# Shaping a minibinder against a response regulator

The target is a response regulator transcription factor from the Bacteroidota/Chlorobiota group, possibly a single domain of it: MKILLAEDDALTTQSLTYFLKAKNYEILHAKDGEAALRFLKTDVFDLIITDLNMPKIGGMELIHIIRNDLGLETPVIVLTASGIEQTELDAFAMGASEFISKPFSPSVLNTRIQRLVPIS

The starting design is a 66-residue minibinder: NMAGATPEERAIPESFFQILVRMARADKKRAGSPAAHQRYVRRAIKVLRDFAFDDEDVRRFERLVN

A model of the two together, with the target as the first chain:
Amino acid sequence: MKILLAEDDALTTQSLTYFLKAKNYEILHAKDGEAALRFLKTDVFDLIITDLNMPKIGGMELIHIIRNDLGLETPVIVLTASGIEQTELDAFAMGASEFISKPFSPSVLNTRIQRLVPIS
Amino acid sequence: NMAGATPEERAIPESFFQILVRMARADKKRAGSPAAHQRYVRRAIKVLRDFAFDDEDVRRFERLVN
Repeated sequence: MKILLAEDDALTTQSLTYFLKAKNYEILHAKDGEAALRFLKTDVFDLIITDLNMPKIGGMELIHIIRNDLGLETPVIVLTASGIEQTELDAFAMGASEFISKPFSPSVLNTRIQRLVPIS
Repeated sequence: NMAGATPEERAIPESFFQILVRMARADKKRAGSPAAHQRYVRRAIKVLRDFAFDDEDVRRFERLVN
């Protein structure tokens, strides 16, 4: 499974990447939405994990581009500190597949990945 | 109530916690000063809190990496 991780915090990225690689996932990291978009134009991914608050292109705009400009149906998990109901509703309307607010346990993230991209 | 958690449910957060411990210990060896290491530790604590670790876990982390 190949995952695009769009996250601007270096330490969050390093810890998540290590954790997800221990589960035999391939991870490519984009430090912002602009880098994420460049990867999406050149690579195929099974799953996208994105924060909403990123420099340049934020997560909501990224989801919009994925669904409407690129026409991709790749599952998208949103990870965000902004967990109010309206933000969650907006993310799903834009085309998100899952919405996870911080704080959350690593078990929750792993379970949601397995539900969205089941591998026998 | 924590009594309902399976061993696997407890093992996943613990494995993530230990990743951060290993990374912080590696930072201590590379850091140019104690102050640089403490800045790293403060950032690591923010990550722990984002992943639902409580104050007891944070205190344990600090003991293991300082």

The target site has a helical face, carrying L11, Q14, S15, L16, Y18 and F19, beside a loop that runs from K102 to S105 and enters another helix at P106 and S107. The binder's first helix lies across target S15, Y18, F19 and P106. Its second helix rests on target L11, and the end of that helix meets the loop.

Every structure and outcome here comes from computational prediction, not from a lab measurement. Each candidate carries one mutation in the binder and is compared with the baseline, the best design up to that point.

## F51M

The first candidate is F51M, and it is predicted to bind far more loosely than the baseline. Binder F51, at the end of the second helix, packs against target L16, F104 and P106. With methionine there, the binder cannot be placed with confidence. A flexible chain may be a poor substitute for a flat ring in this hydrophobic patch.

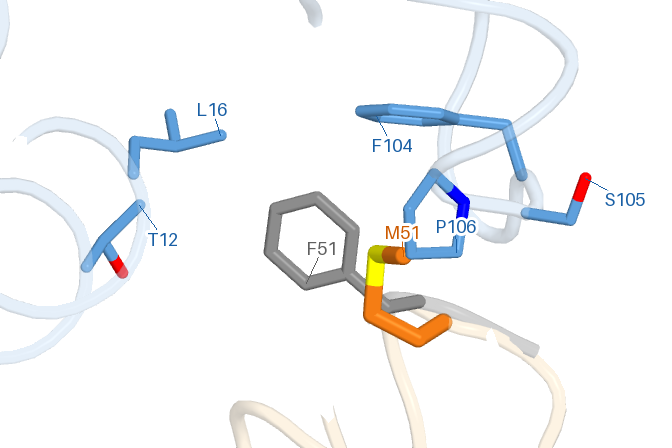
F51M laid onto the earlier design's pose near target L16, F104 and P106, with the old side chain gray, the new one orange and target residues blue. The close-ups each come from a single predicted structure, whose polar contacts are dashed; some don't hold up in repeat predictions, and the text doesn't count them.

## A52M

In the A52M candidate, predicted recognition of the target is poorer than in the baseline. Binder A52 sits in the loop after the second helix, against target P103 and F104. Methionine leaves the binding pose uncertain, perhaps because a spot so close to the target loop has little room beyond a methyl group.

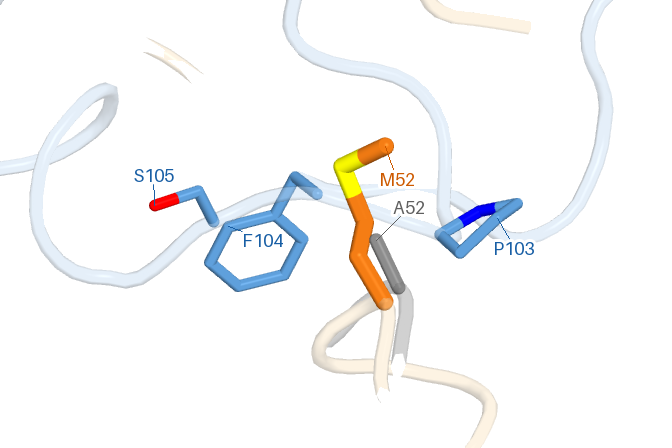
A52M beside target P103, F104 and S105.

## F51S

The binder with F51S is a much weaker predicted hit than the baseline. Serine is small and polar, so it can hardly cover target L16, F104 and P106 as the ring does. No reliable pose emerges, which is consistent with the loss of a hydrophobic anchor.

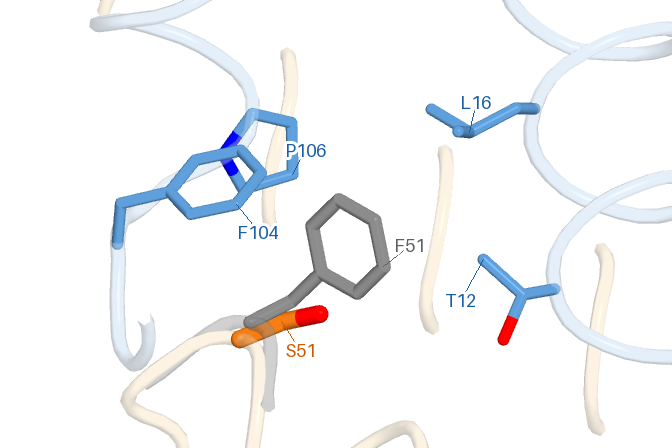
F51S laid onto the earlier design's pose, with target T12, L16, F104 and P106.

## F51W

If we introduce F51W, we see far looser predicted binding. Tryptophan keeps an aromatic surface where phenylalanine meets target L16, F104 and P106, yet the complex is no longer modelled confidently. Aromatic character alone seems insufficient, and the larger indole may not fit.

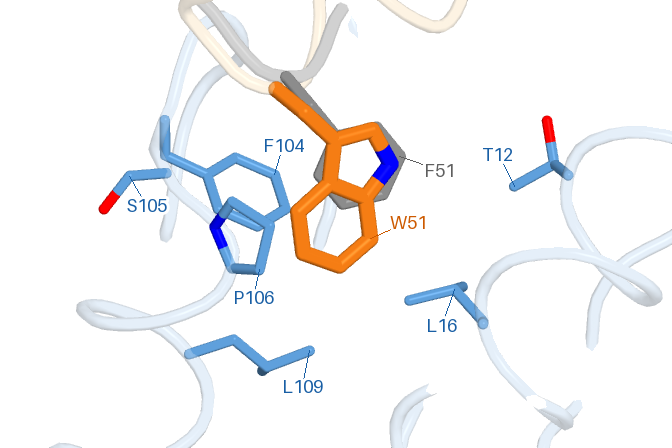
F51W among target T12, L16, F104, P106 and L109.

## A52L

Next is A52L, which is expected to be a far looser binder than the baseline. Leucine puts a branched side chain where alanine nestles against target P103 and F104. As with methionine, no dependable pose results, again suggesting that bulk is unwelcome here.

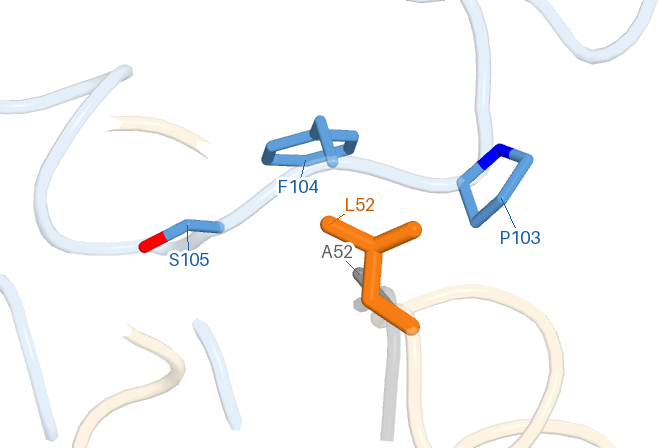
A52L next to target P103, F104 and S105.

## R49G

With R49G, computed recognition of the target falls below that of the baseline. Binder R49, in the second helix, only grazes target P103, so its contacts do not explain the drop or the uncertain pose. Glycine tends to destabilize helices, and it may loosen the turn that presents binder residues 50 and 51.

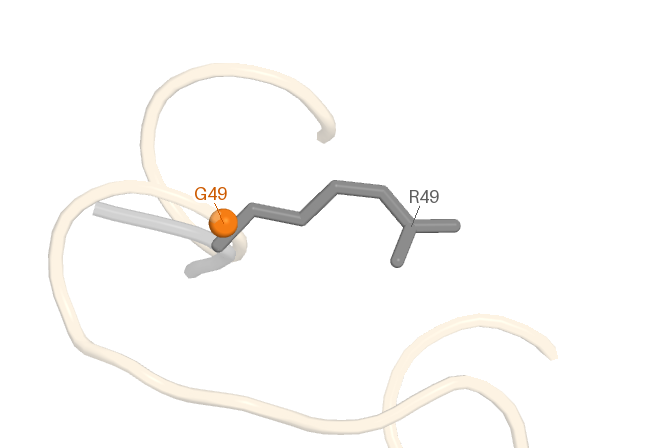
R49G, with no target residue near enough to be drawn.

## V47A

V47A gives a much weaker predicted hit than the baseline. Binder V47 packs from the second helix onto target L11, a natural pairing of aliphatic side chains. The alanine candidate has no trustworthy pose, and the likely cost is the hydrophobic surface that valine's methyl groups supply.

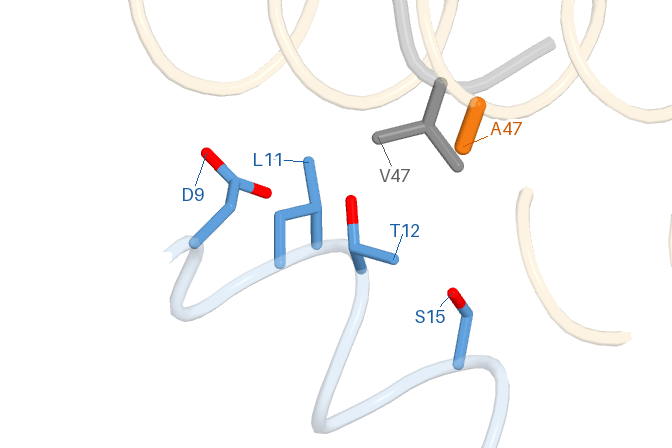
V47A laid onto the earlier design's pose, with target D9, L11, T12 and S15.

## D50N

When we introduce D50N, we see tighter predicted binding. Binder D50, in the second helix, packs on target K102, forms a salt bridge with it, and makes a backbone-to-backbone hydrogen bond with target F104. Asparagine gives up the salt bridge but keeps the packing and the hydrogen bond, while binder I19 gains contact with target S15.

Why this helps is not obvious from the contacts. Exposed salt bridges often contribute little, and a neutral amide may be cheaper to pull out of water than a carboxylate. D50N is carried forward into the baseline.

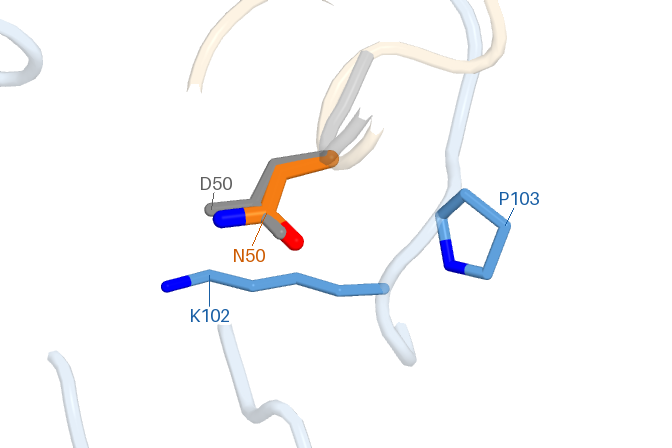
D50N beside target K102 and P103.

## L20M

The candidate is now L20M, and it is modelled as a far looser binder than the baseline. Binder L20, in the first helix, packs on target S15, which methionine only brushes. Binder I19 also loses target S15, and binder E9 loses a backbone hydrogen bond to target S107. Leucine's shape may help seat the whole helix.

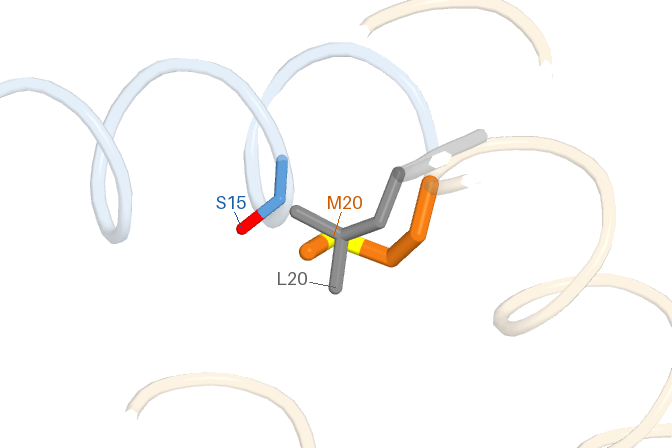
L20M near target S15.

## S15E

In the S15E candidate, predicted recognition improves over the baseline. The binder's own S15, in the first helix, makes only glancing contact with target F19. Glutamate packs on that ring and forms a salt bridge with target K23. Its length seems to suit the edge of the site, with methylene groups along the hydrophobic surface and the charge reaching a lysine. S15E joins D50N in the baseline.

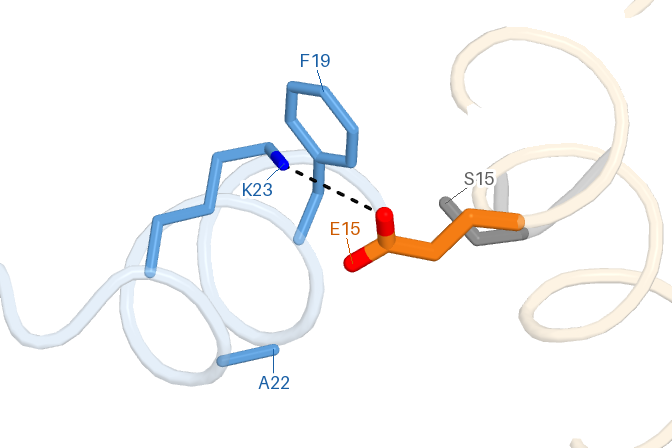
Binder mutation S15E with target F19, A22 and K23.

## F16V

The binder with F16V is a far weaker predicted hit than the baseline. From the first helix, binder F16 spans target S15, L16, F19 and P106, whereas valine reaches only F19 and P106. Binder E9 also loses its backbone hydrogen bond to target S107, and binder F53 leaves target P106. The ring appears to fill a central space that a short side chain cannot.

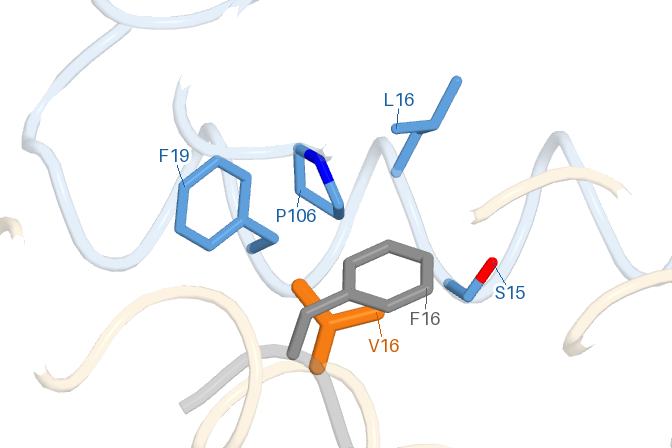
F16V amid target S15, L16, F19 and P106.

## P13N

If we introduce P13N, predicted binding tightens. Binder P13, in the first helix, barely reaches target S105, P106 and S107. Asparagine packs on P106 and hydrogen-bonds to S107, including its backbone. Nearby, binder E9 trades its backbone hydrogen bond to target S107 for packing, and binder I12 loses target P106.

An amide plausibly suits the start of this target helix, where backbone groups lack their usual partners. Removing proline may also relax the binder's helix. The baseline becomes D50N+S15E+P13N.

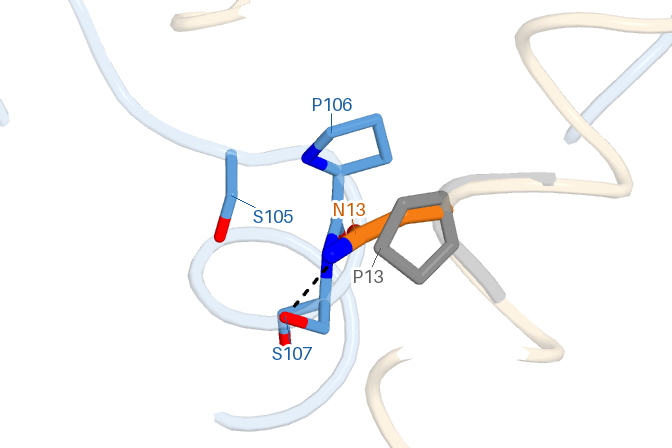
P13N against target S105, P106 and S107.

## F51L

Here we evaluate F51L, and the result is a looser predicted binder than the baseline. Binder F51 now touches target T12, L16, F104 and P106, and leucine keeps only F104 and P106. Binder A52 gains target S105, but on the first helix I12, N13 and I19 lose target N110, P106 and S15, respectively. Leucine seems too short to bridge from the target's loop to its helical face.

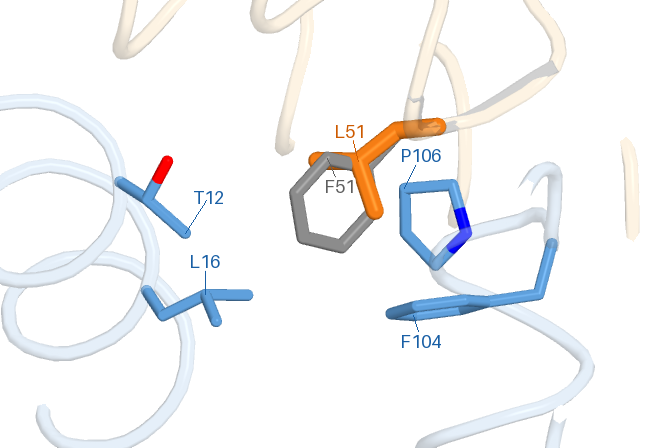
F51L with target T12, L16, F104 and P106.

## A52V

In the A52V candidate, modelled recognition is far poorer than in the baseline. Valine keeps alanine's contacts with target P103 and F104 and adds S105, but binder I12 loses target N110 and binder I19 loses target S15. As methionine and leucine also suggest, extra bulk here may push the binder out of position, so a local gain in contact can mislead.

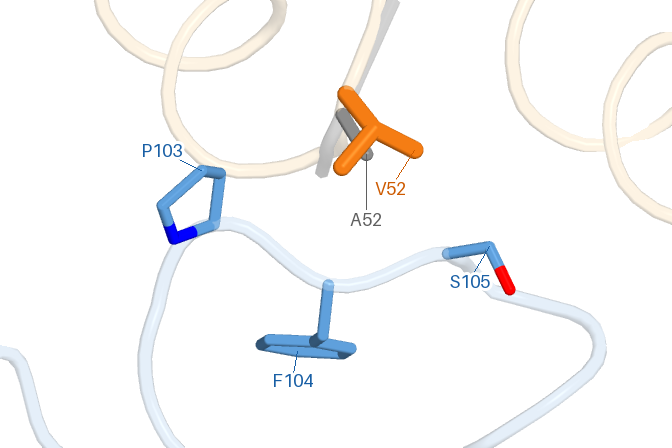
A52V beside target P103, F104 and S105.

## R49K

R49K yields a predicted hit comparable to the baseline. Like arginine, lysine just skims target P103, and binder A52 picks up target S105 with no clear benefit. Together with the glycine result, this suggests that helix support matters more here than arginine's particular head group. The baseline keeps R49.

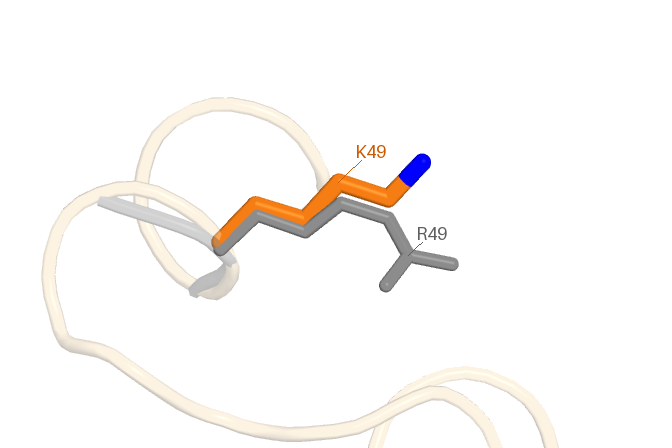
R49K, with no target residue close enough to show.

## F51I

On introducing F51I, we see much looser predicted binding. Isoleucine holds target F104 and P106 but, like leucine, misses T12 and L16. Binder M23 gains target L11, and binder A52 gains a backbone hydrogen bond with target F104. Against that, binder I12, I19 and F53 lose target N110, S15 and P106, respectively. With smaller, larger and more flexible replacements all faring worse, the patch seems matched to phenylalanine's shape.

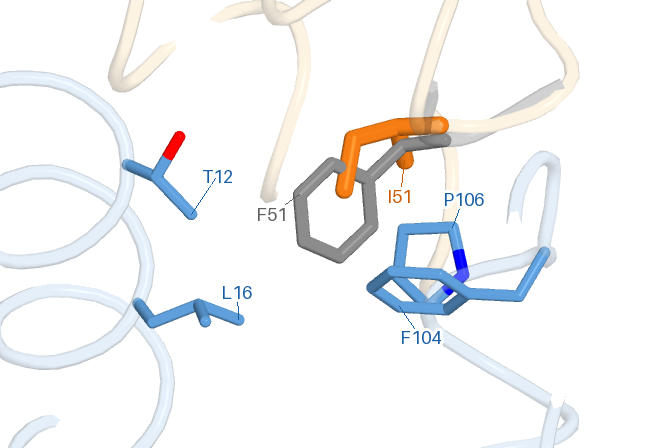
F51I with target T12, L16, F104 and P106.

## F16S

The next candidate, F16S, is computed to bind more loosely than the baseline. Serine retains target F19 and P106 but loses the ring's contacts with target S15 and L16. Binder F51 gains target S15, while binder N13 loses target P106 and binder I19 loses target S15. As with valine, missing reach is the likely problem, though the contacts do not show why valine fares worse against its own baseline.

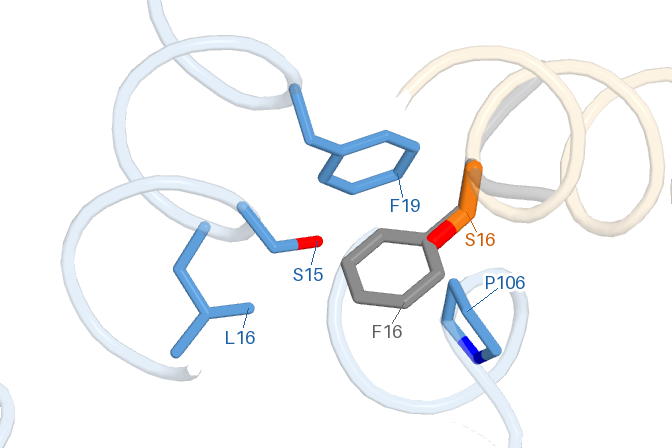
F16S amid target S15, L16, F19 and P106.

## M2I

With M2I, predicted recognition is about equal to that of the baseline. Binder M2, in the N-terminal loop, packs on target S105, while isoleucine makes no persistent contact with the target. This peripheral contact apparently contributes little, and the baseline keeps M2.

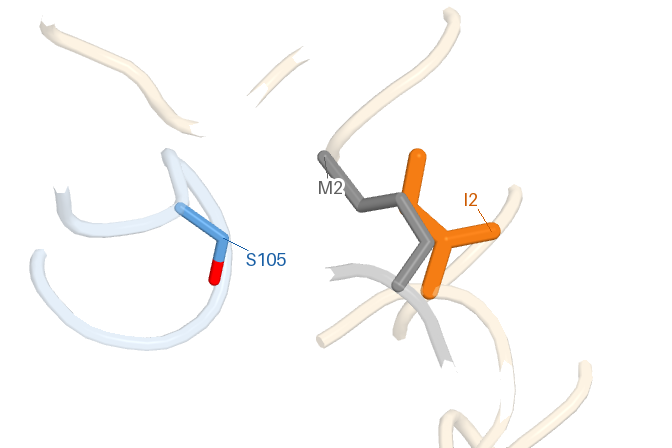
M2I near target S105.

## Y40I

The binder with Y40I is a much weaker predicted hit than the baseline. Binder Y40 reaches from the second helix to target L11, whereas isoleucine holds no stable contact with the target. Binder M23 gains L11, but that does not make up the loss. Hydrophobicity probably needs to come with enough length at this position.

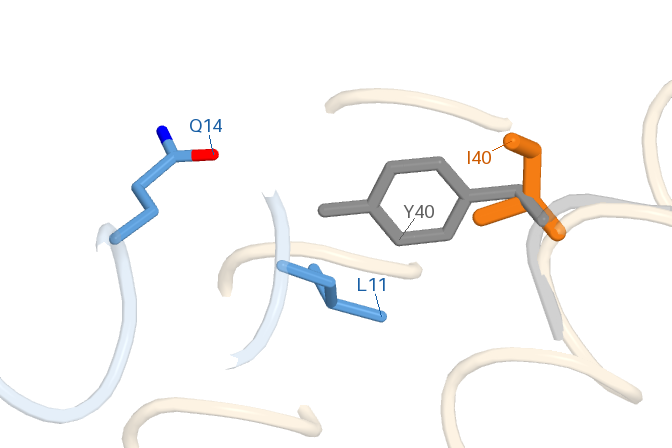
Y40I with target L11 and Q14.

## The resulting design

The best design overall is D50N+S15E+P13N: NMAGATPEERAINEEFFQILVRMARADKKRAGSPAAHQRYVRRAIKVLRNFAFDDEDVRRFERLVN

It is predicted to bind far better than the starting design, and its interface is modelled with confidence.

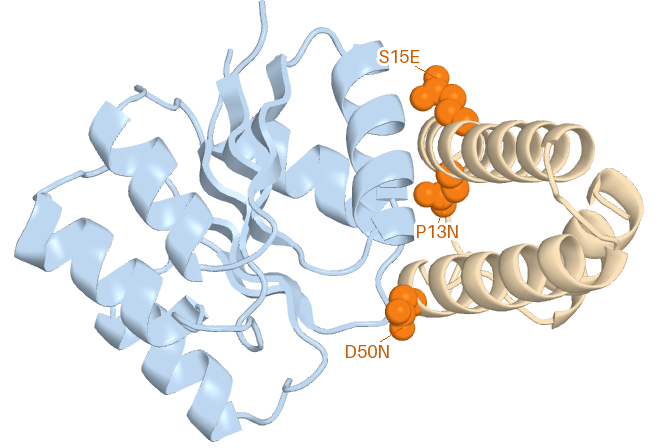
The whole final complex, with the target pale blue, the binder pale orange and the side chains that differ from the start as orange spheres.

## What this target wants from a binder

The predictions favor a closely fitted hydrophobic center. Binder positions 16 and 51 do best with phenylalanine, whose rings each reach from target L16 to P106. Leucine at binder position 20 packs on target S15, while the long aromatic Y40 and the branched V47 cover target L11. Binder position 52 does best as a small alanine against target P103 and F104.

The predicted gains come from polar side chains around that center. Asparagine at binder position 13 hydrogen-bonds to target S107, and glutamate at 15 pairs with target K23. Neutral asparagine at 50 is favored over aspartate, keeping the backbone hydrogen bond to target F104 without the salt bridge to K102. Binder position 49 accepts arginine or lysine, and position 2 accepts methionine or isoleucine.

The predictions argue against shortening binder residues 16, 40 or 47, replacing F51 even with another hydrophobic residue, swapping L20 for methionine, enlarging A52, or putting glycine at 49.